# Minibinder contacts on a Bacillota N-acetyltransferase

A tryptophan on a β-strand marked the binding site on this target, an N-acetyltransferase from Bacillota. Nonpolar side chains surrounded it, with a histidine-bearing helix alongside and acidic residues at the rim. The starting design was a helical minibinder of 71 residues. All structures and binding effects described here were computed, and none was measured in a laboratory.

Target sequence: MNHTVHIRSVKPGDAPQLAHIQTESWKAAFREIIPAGILSEYTDPEPVTRMYEHLLTHGSAHGYILELDGAPHGIAWWDAAREPDMAGTAELICIHSLSAHWHQGYGKLLLEKVLRDVKSAGYPSILLWVFDANLPAIRFYQSLGFTASGRKRPSFGSVEEMYTKAL

Starting binder: MSDEEKREEIRRLIRKAKRIIEGGLPIYWLLFYFLMRKIERNPDLEKAIEVLKEDLEFLEEEVERRKKKKE

A model of the two together, with the target as the first chain:
Amino acid sequence: MNHTVHIRSVKPGDAPQLAHIQTESWKAAFREIIPAGILSEYTDPEPVTRMYEHLLTHGSAHGYILELDGAPHGIAWWDAAREPDMAGTAELICIHSLSAHWHQGYGKLLLEKVLRDVKSAGYPSILLWVFDANLPAIRFYQSLGFTASGRKRPSFGSVEEMYTKAL
Amino acid sequence: MSDEEKREEIRRLIRKAKRIIEGGLPIYWLLFYFLMRKIERNPDLEKAIEVLKEDLEFLEEEVERRKKKKE
């Protein structure tokens, strides 16, 4: 790694950079997974910025920005799992980064920070949803100890599977 | 309002927000997680109702923005 890495909590004012990372990451990662019409509709940064502005002033969530040499590069979010039958489990809601520095270990650093924080918060396990067709992301999660649960859901015109990890 | 009436109002507001998000605004999925936490984080039922109403107002404005963008 040739960059200074800093991971920090999201703060008020971060909404534009959170939206930018999310929408660019979606376009790069999901181009061949999510139908193009759906993808273009959900990668408009304006409504995503408004969502993040509302979140940062009205809610508490576990949001992170990974910076490379002071520039925003990656984001992650987690909270308690939304699924009623998964009470007591945490959920990695998303992890996204700009494609320019993919495969250089920065995603691993960010996810490891999240996993430490989730464990410190008292959760015995964590789940995530990943598109079945996103083999690079699946391999990434498996390398960090996540395993397939077999539980699937329709998502954005495609299919996701739940993966879980004991902490 | 009685505490039981406040709890019923909270359930009503959560159901309404959930329908909006699931029915047409899935891009706001992160806000859905916060809805599930409102009661846990606001033991004052009146405060929880106030915050949920702010979330609903935001969602309704976003529905209107999407309608106008498509016109």

Each round made one binder mutation in the current lead, meaning the best design up to that point.

## The target's histidine-bearing helix and adjoining strands

Round 1 made D55K in binder helix 3, replacing an aspartate hydrogen-bonded to target His54. The mutation was predicted to be damaging. The lysine bonded to target His58 instead, the binder shifted, and its Leu30 lost target Met51, Tyr52 and Ile93. The short acid probably helped hold the binder in register.

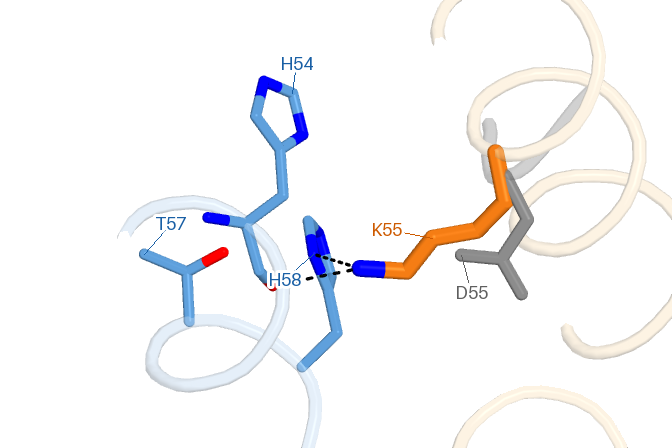
D55K with target His54, Thr57 and His58, showing the old side chain in gray, the new one in orange and target residues in blue. In every panel, a dashed line is a polar contact in that particular model; the text goes by what most predictions agree on, which may be fewer bonds.

In round 2, F34W enlarged a helix 2 ring that lay against target Leu55, Gly59, Ser60 and Ala61. The change was predicted to be tolerated, and the current lead stayed. The tryptophan lay against target Arg82, Glu91 and Ile93 instead, perhaps trading one patch for a comparable one.

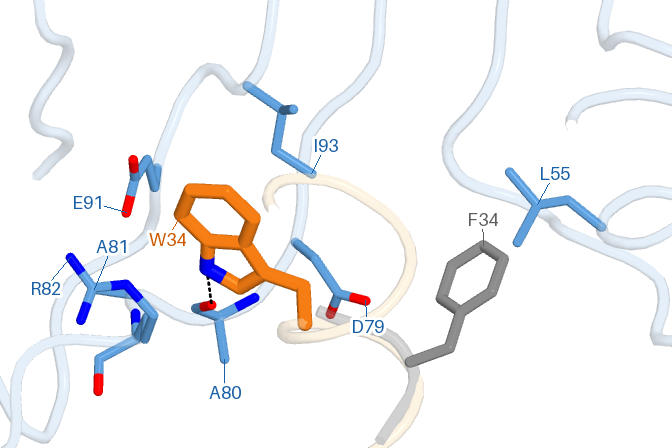
F34W with target Leu55, Arg82, Glu91 and Ile93.

Round 3 introduced L59F at a helix 3 position without lasting target contact. This variant was expected to be a stronger binder and became the current lead. The phenylalanine also stayed off the target, although binder Phe34 gained target Asp79, and binder Phe58 lost target Arg50 and Met51. Repacking within the binder may have helped, but the contacts did not explain the gain.

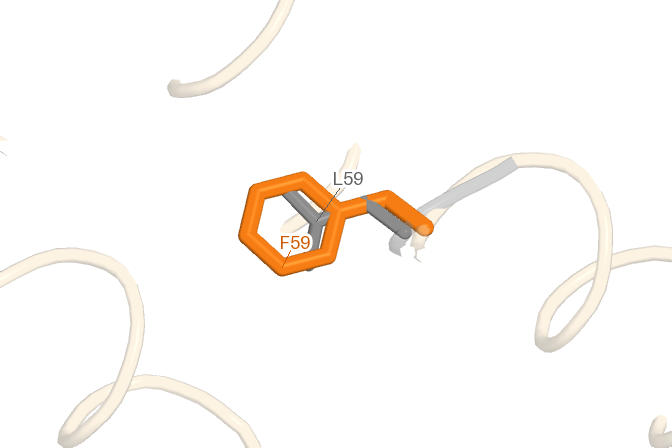
L59F, with no target residue near enough to draw.

Round 4 repeated F34W with Phe59 present, where binder Phe34 touched target Leu55, Ala61, Trp77, Asp79 and Ile93. The result was expected to be a much weaker binder. The larger ring lost target Trp77 and Asp79 without relocating as in round 2, suggesting that its fit depended on the surrounding binder.

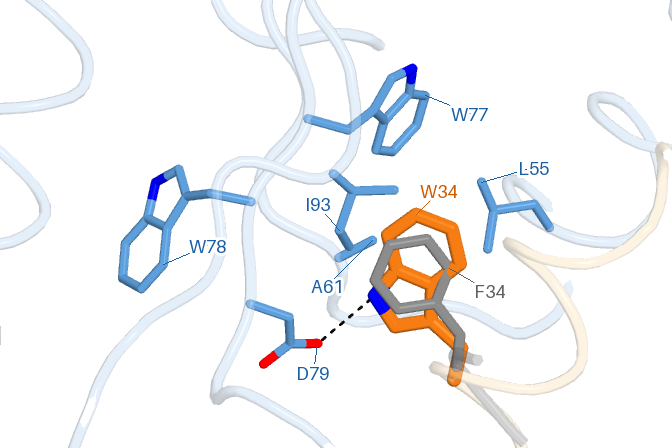
F34W with target Leu55, Ala61, Trp77, Asp79 and Ile93.

F34R, in round 5, put a flexible, charged chain in place of the same ring. It was predicted to be damaging. The arginine kept target Leu55 but turned toward target Gly59 and Ser60, probably because the mostly nonpolar pocket offered little to a charge.

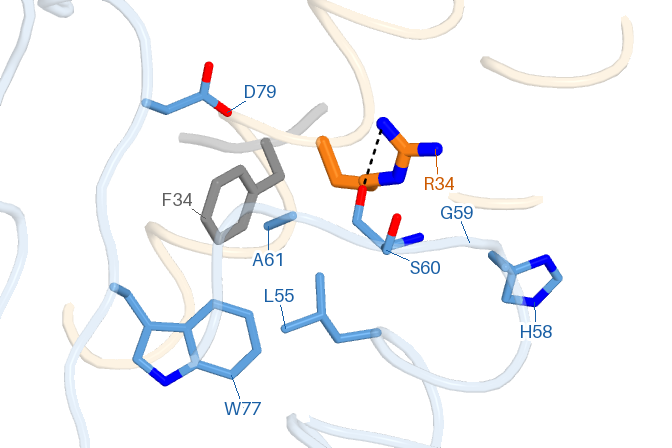
F34R with target Leu55, Gly59, Ser60 and Trp77.

Round 6 added a hydroxyl to that ring through F34Y. A weaker binder was expected. The tyrosine hydrogen-bonded to the backbone of target His62 but left target Trp77, Asp79 and Ile93, so satisfying the hydroxyl apparently cost useful packing.

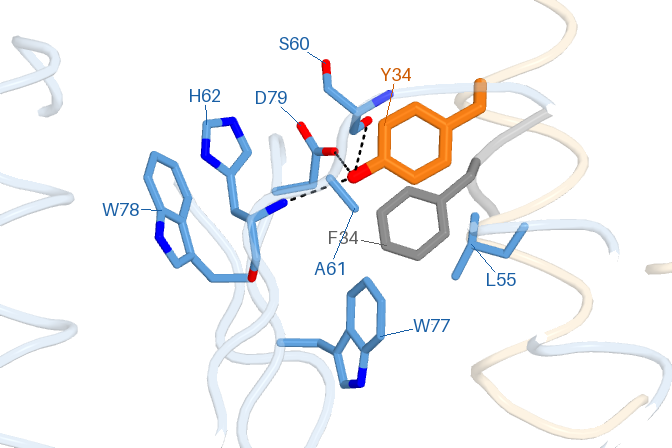
F34Y with target Leu55, Ser60, Ala61, His62 and Trp77.

## The acidic rim

Round 7 tested K70N near the binder's C-terminus, where the lysine only grazed target Glu41. The mutation was predicted to be tolerated but was not kept. The asparagine found no regular partner, and there had presumably been little to lose.

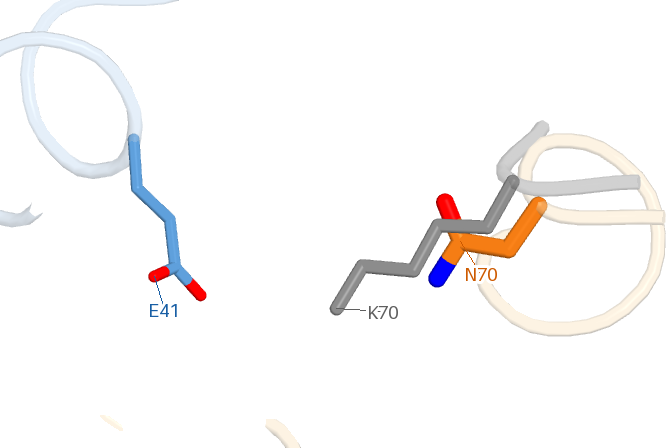
K70N with target Glu41.

In round 8, R66Y replaced a helix 3 arginine that formed a salt bridge with target Glu41. This was predicted to be severely damaging. The tyrosine still hydrogen-bonded to that glutamate, but a neutral hydroxyl was probably a poor substitute for a positive charge. Farther away, binder Trp29 lost target Ile93, and binder Leu30 lost target Leu55.

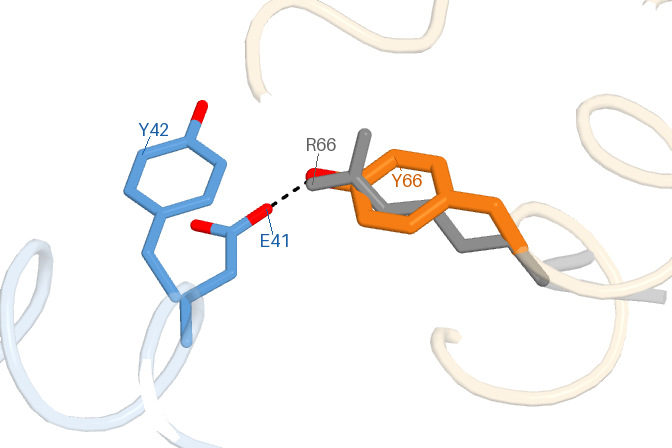
R66Y with target Glu41 and Tyr42.

Round 9 made K69R at a lysine paired with target Asp44. Predicted binding was essentially unchanged, so the lysine stayed. The arginine preserved the salt bridge and touched target Pro47, but its approach to the positive target Arg50 may have cancelled any benefit.

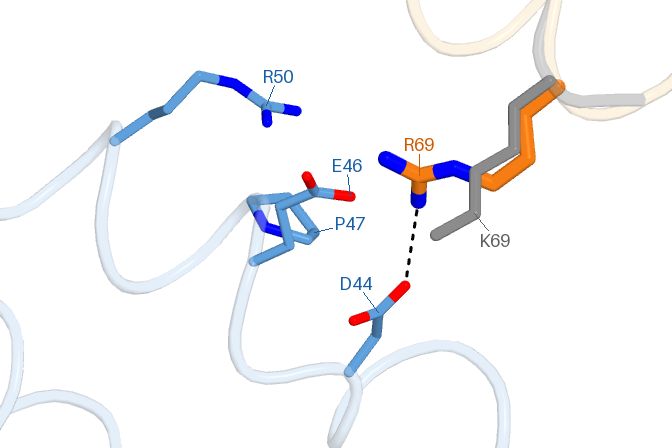
K69R with target Asp44, Pro47 and Arg50.

R41E, in round 10, reversed the charge of a helix 2 arginine paired with target Asp79. The variant was expected to be a far weaker binder. The glutamate made no lasting contact, probably because the aspartate repelled it. Binder Arg37 took over the salt bridge, apparently without making up the loss.

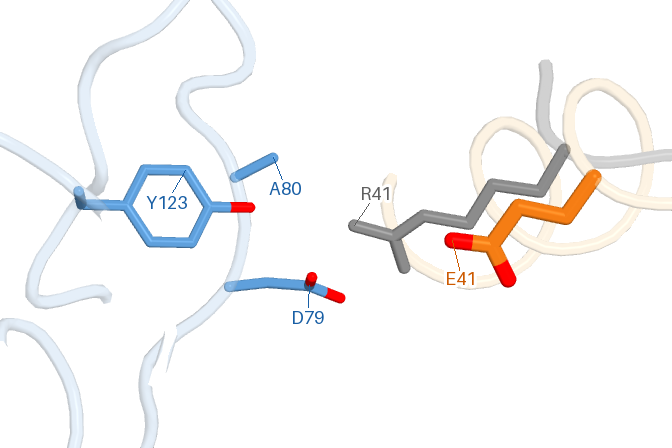
R41E with target Asp79, Ala80 and Tyr123.

## The binder loop before helix 2

Round 11 applied I27N to a loop isoleucine resting on target Trp26 and Tyr42. It was predicted to be damaging. The asparagine retained only target Tyr42, and its polar amide likely suited these aromatic surfaces less well than a hydrocarbon chain.

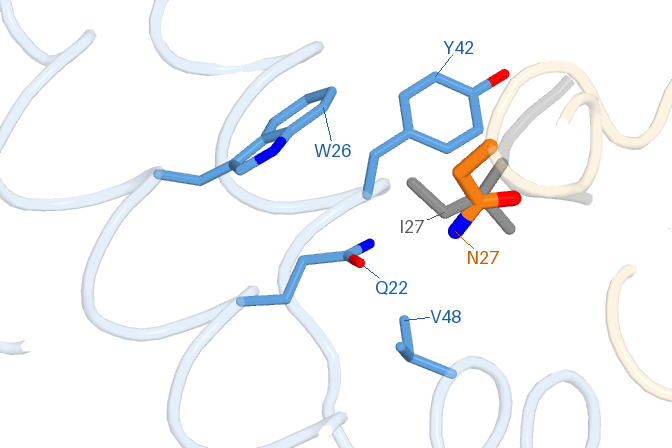
I27N with target Gln22, Trp26, Tyr42 and Val48.

In round 12, Y28I removed a tyrosine that lay against target Pro47 and Met51 and hydrogen-bonded to the proline's backbone. A much weaker binder was expected. The isoleucine did not engage the target, and the binder shifted, suggesting that the tyrosine had anchored the loop.

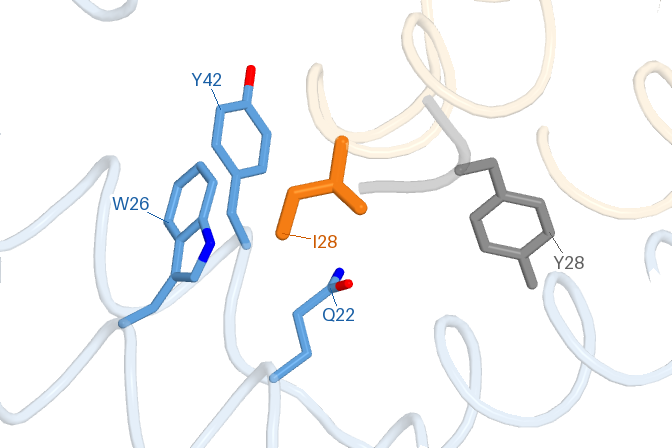
Y28I with target Gln22, Trp26 and Tyr42, the old binder superimposed on the new pose.

Round 13 took only the hydroxyl from that tyrosine, through Y28F. This too was predicted to be severely damaging. The ring still touched target Pro47 and Met51, but the backbone bond was gone. Together, the two variants pointed to that hydrogen bond as an important part of the anchor.

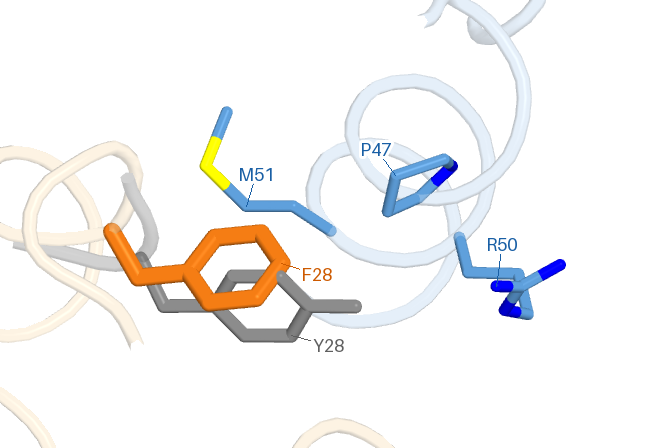
Y28F with target Pro47, Arg50 and Met51.

## Binder helices 2 and 3 at the centre of the site

Round 14 used F58A to trim a helix 3 ring that rested on target His54. The mutation was predicted to be highly damaging. The binder could no longer be placed reliably, so its new contacts were unknown. A methyl group presumably could not cover the histidine as the ring had.

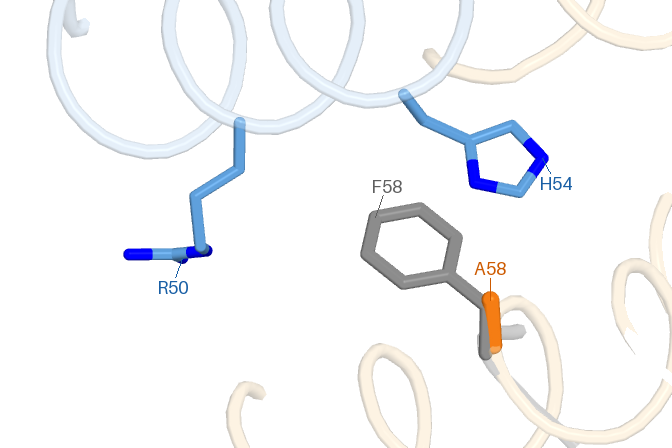
F58A with target Arg50 and His54.

In round 15, Y33R replaced a helix 2 tyrosine that touched target Asp79, Arg82, Glu91 and Ile93 and bonded to the target backbone at Asp79 and Ala80. The variant was expected to be a far weaker binder. The arginine made backbone bonds to target Ala80 and Ala81, but the ring's packing vanished and the binder moved. Hydrogen bonds alone seemed insufficient here.

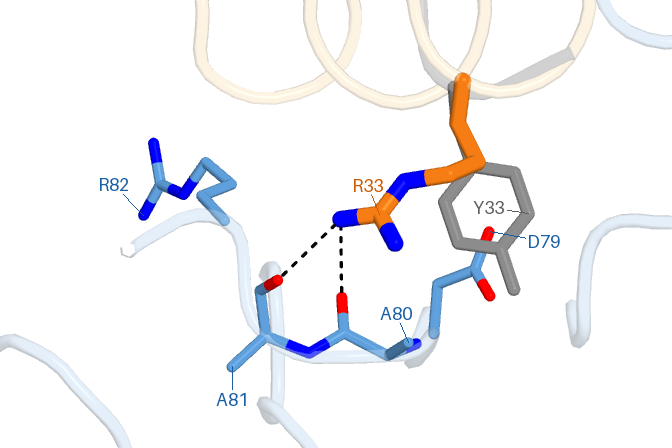
Y33R with target Asp79, Ala80, Ala81 and Arg82, the old binder superimposed on the new pose.

Round 16 tried D55L, exchanging the aspartate bonded to target His54 for a nonpolar residue of similar size. Severe damage to binding was predicted, and no dependable arrangement of the complex emerged. As with lysine in round 1, loss of the histidine bond was a plausible cause.

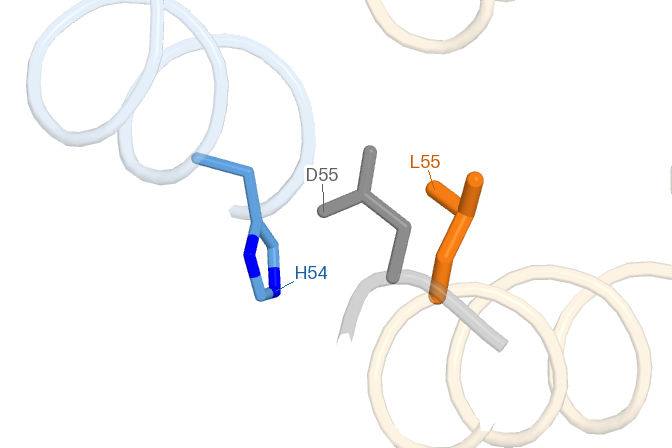
D55L with target His54.

F34L, in round 17, put leucine in place of the ring that touched target Leu55, Ala61, Trp77, Asp79 and Ile93. The design was expected to be a much weaker binder. The leucine kept all those partners except Trp77, while binder Leu30 lost target Met51 and Tyr52. Nonpolar character was apparently not enough without the ring's reach.

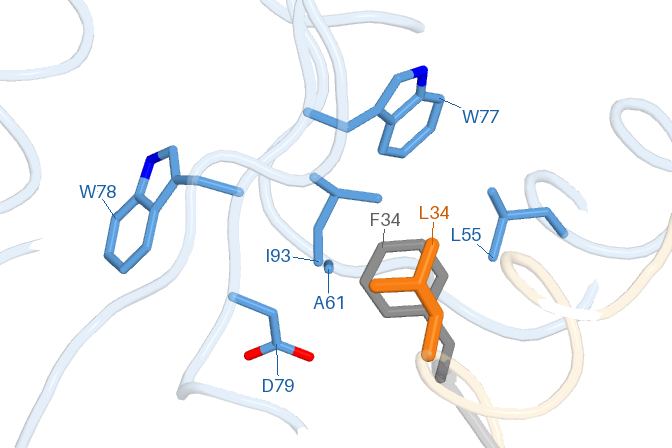
F34L with target Leu55, Ala61, Trp77, Asp79 and Ile93.

Round 18 made E54I in helix 3, where the glutamate touched and hydrogen-bonded to target His58. It was predicted to be advantageous and joined L59F in the current lead. The isoleucine lay against the histidine without a bond, binder Phe58 regained target Arg50 and Met51, and binder Arg37 reached target Arg82. Nonpolar packing may have been worth more than a hydrogen bond competing with water.

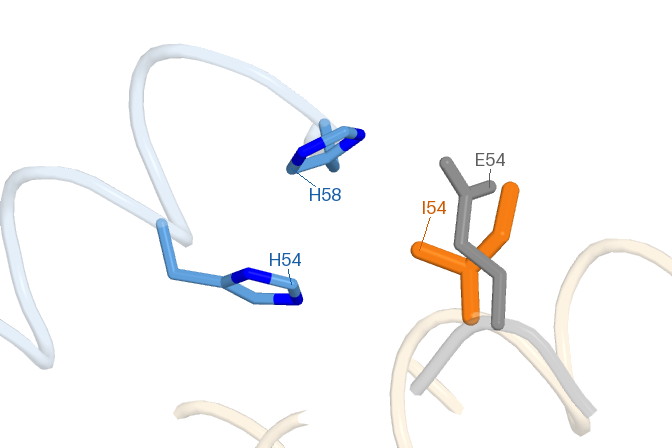
E54I with target His54 and His58.

Round 19 tested F34I, placing a branched chain where the ring still met target Leu55, Ala61, Trp77, Asp79 and Ile93. It was predicted to be strongly damaging. The isoleucine kept all but Asp79, which binder Tyr33 also lost, and binder Ile54 left target His58. Merely touching target Trp77 therefore seemed insufficient, and the flat shape of phenylalanine probably mattered.

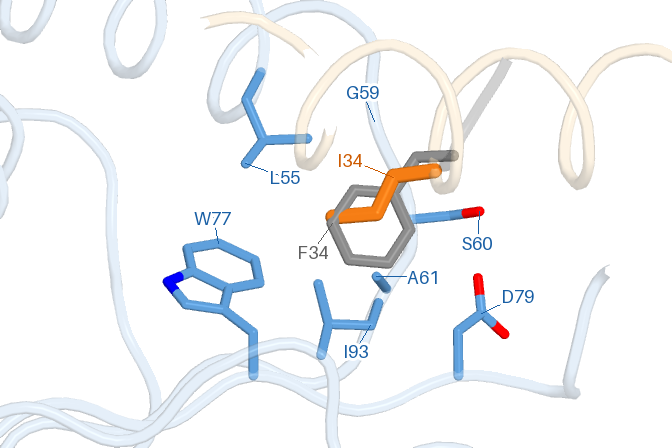
F34I with target Leu55, Ala61, Trp77, Asp79 and Ile93.

## The interface as a whole

The best design overall was E54I+L59F, which was expected to be a much stronger binder than the starting design.

Final binder: MSDEEKREEIRRLIRKAKRIIEGGLPIYWLLFYFLMRKIERNPDLEKAIEVLKIDLEFFEEEVERRKKKKE

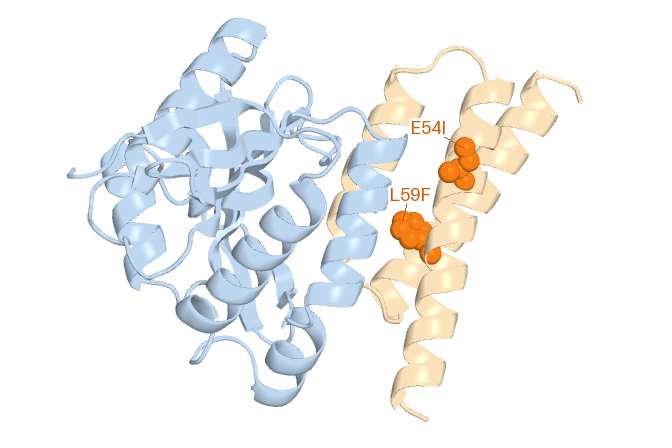
The final complex, with the target in pale blue, the binder in pale orange and the changed side chains, Ile54 and Phe59, as orange spheres.

The predictions favored an aromatic centre with specific polar anchors. Phenylalanine suited binder position 34, beside target Leu55, Trp77 and Ile93, and no replacement improved on it. Tyrosines at binder positions 28 and 33 combined packing with bonds to the target backbone, while binder Phe58 and Asp55 held target His54. Nonpolar isoleucine was preferred at binder position 27, against target Tyr42, and at 54, against target His58. Binder Phe59 seemed to help indirectly. Binder Trp29, Leu30 and Leu31 also lined the interface but were never varied.

At the rim, the predictions favored positive binder residues facing target acids: Arg41 opposite Asp79, Arg66 opposite Glu41, and lysine or arginine at 69 opposite Asp44. Binder position 70 accepted a neutral residue. The changes to avoid, by these predictions, were shrinking the central rings, removing the hydroxyl of binder Tyr28, replacing binder Asp55, putting polar groups on nonpolar patches, and removing or reversing the charge of the salt-bridging arginines.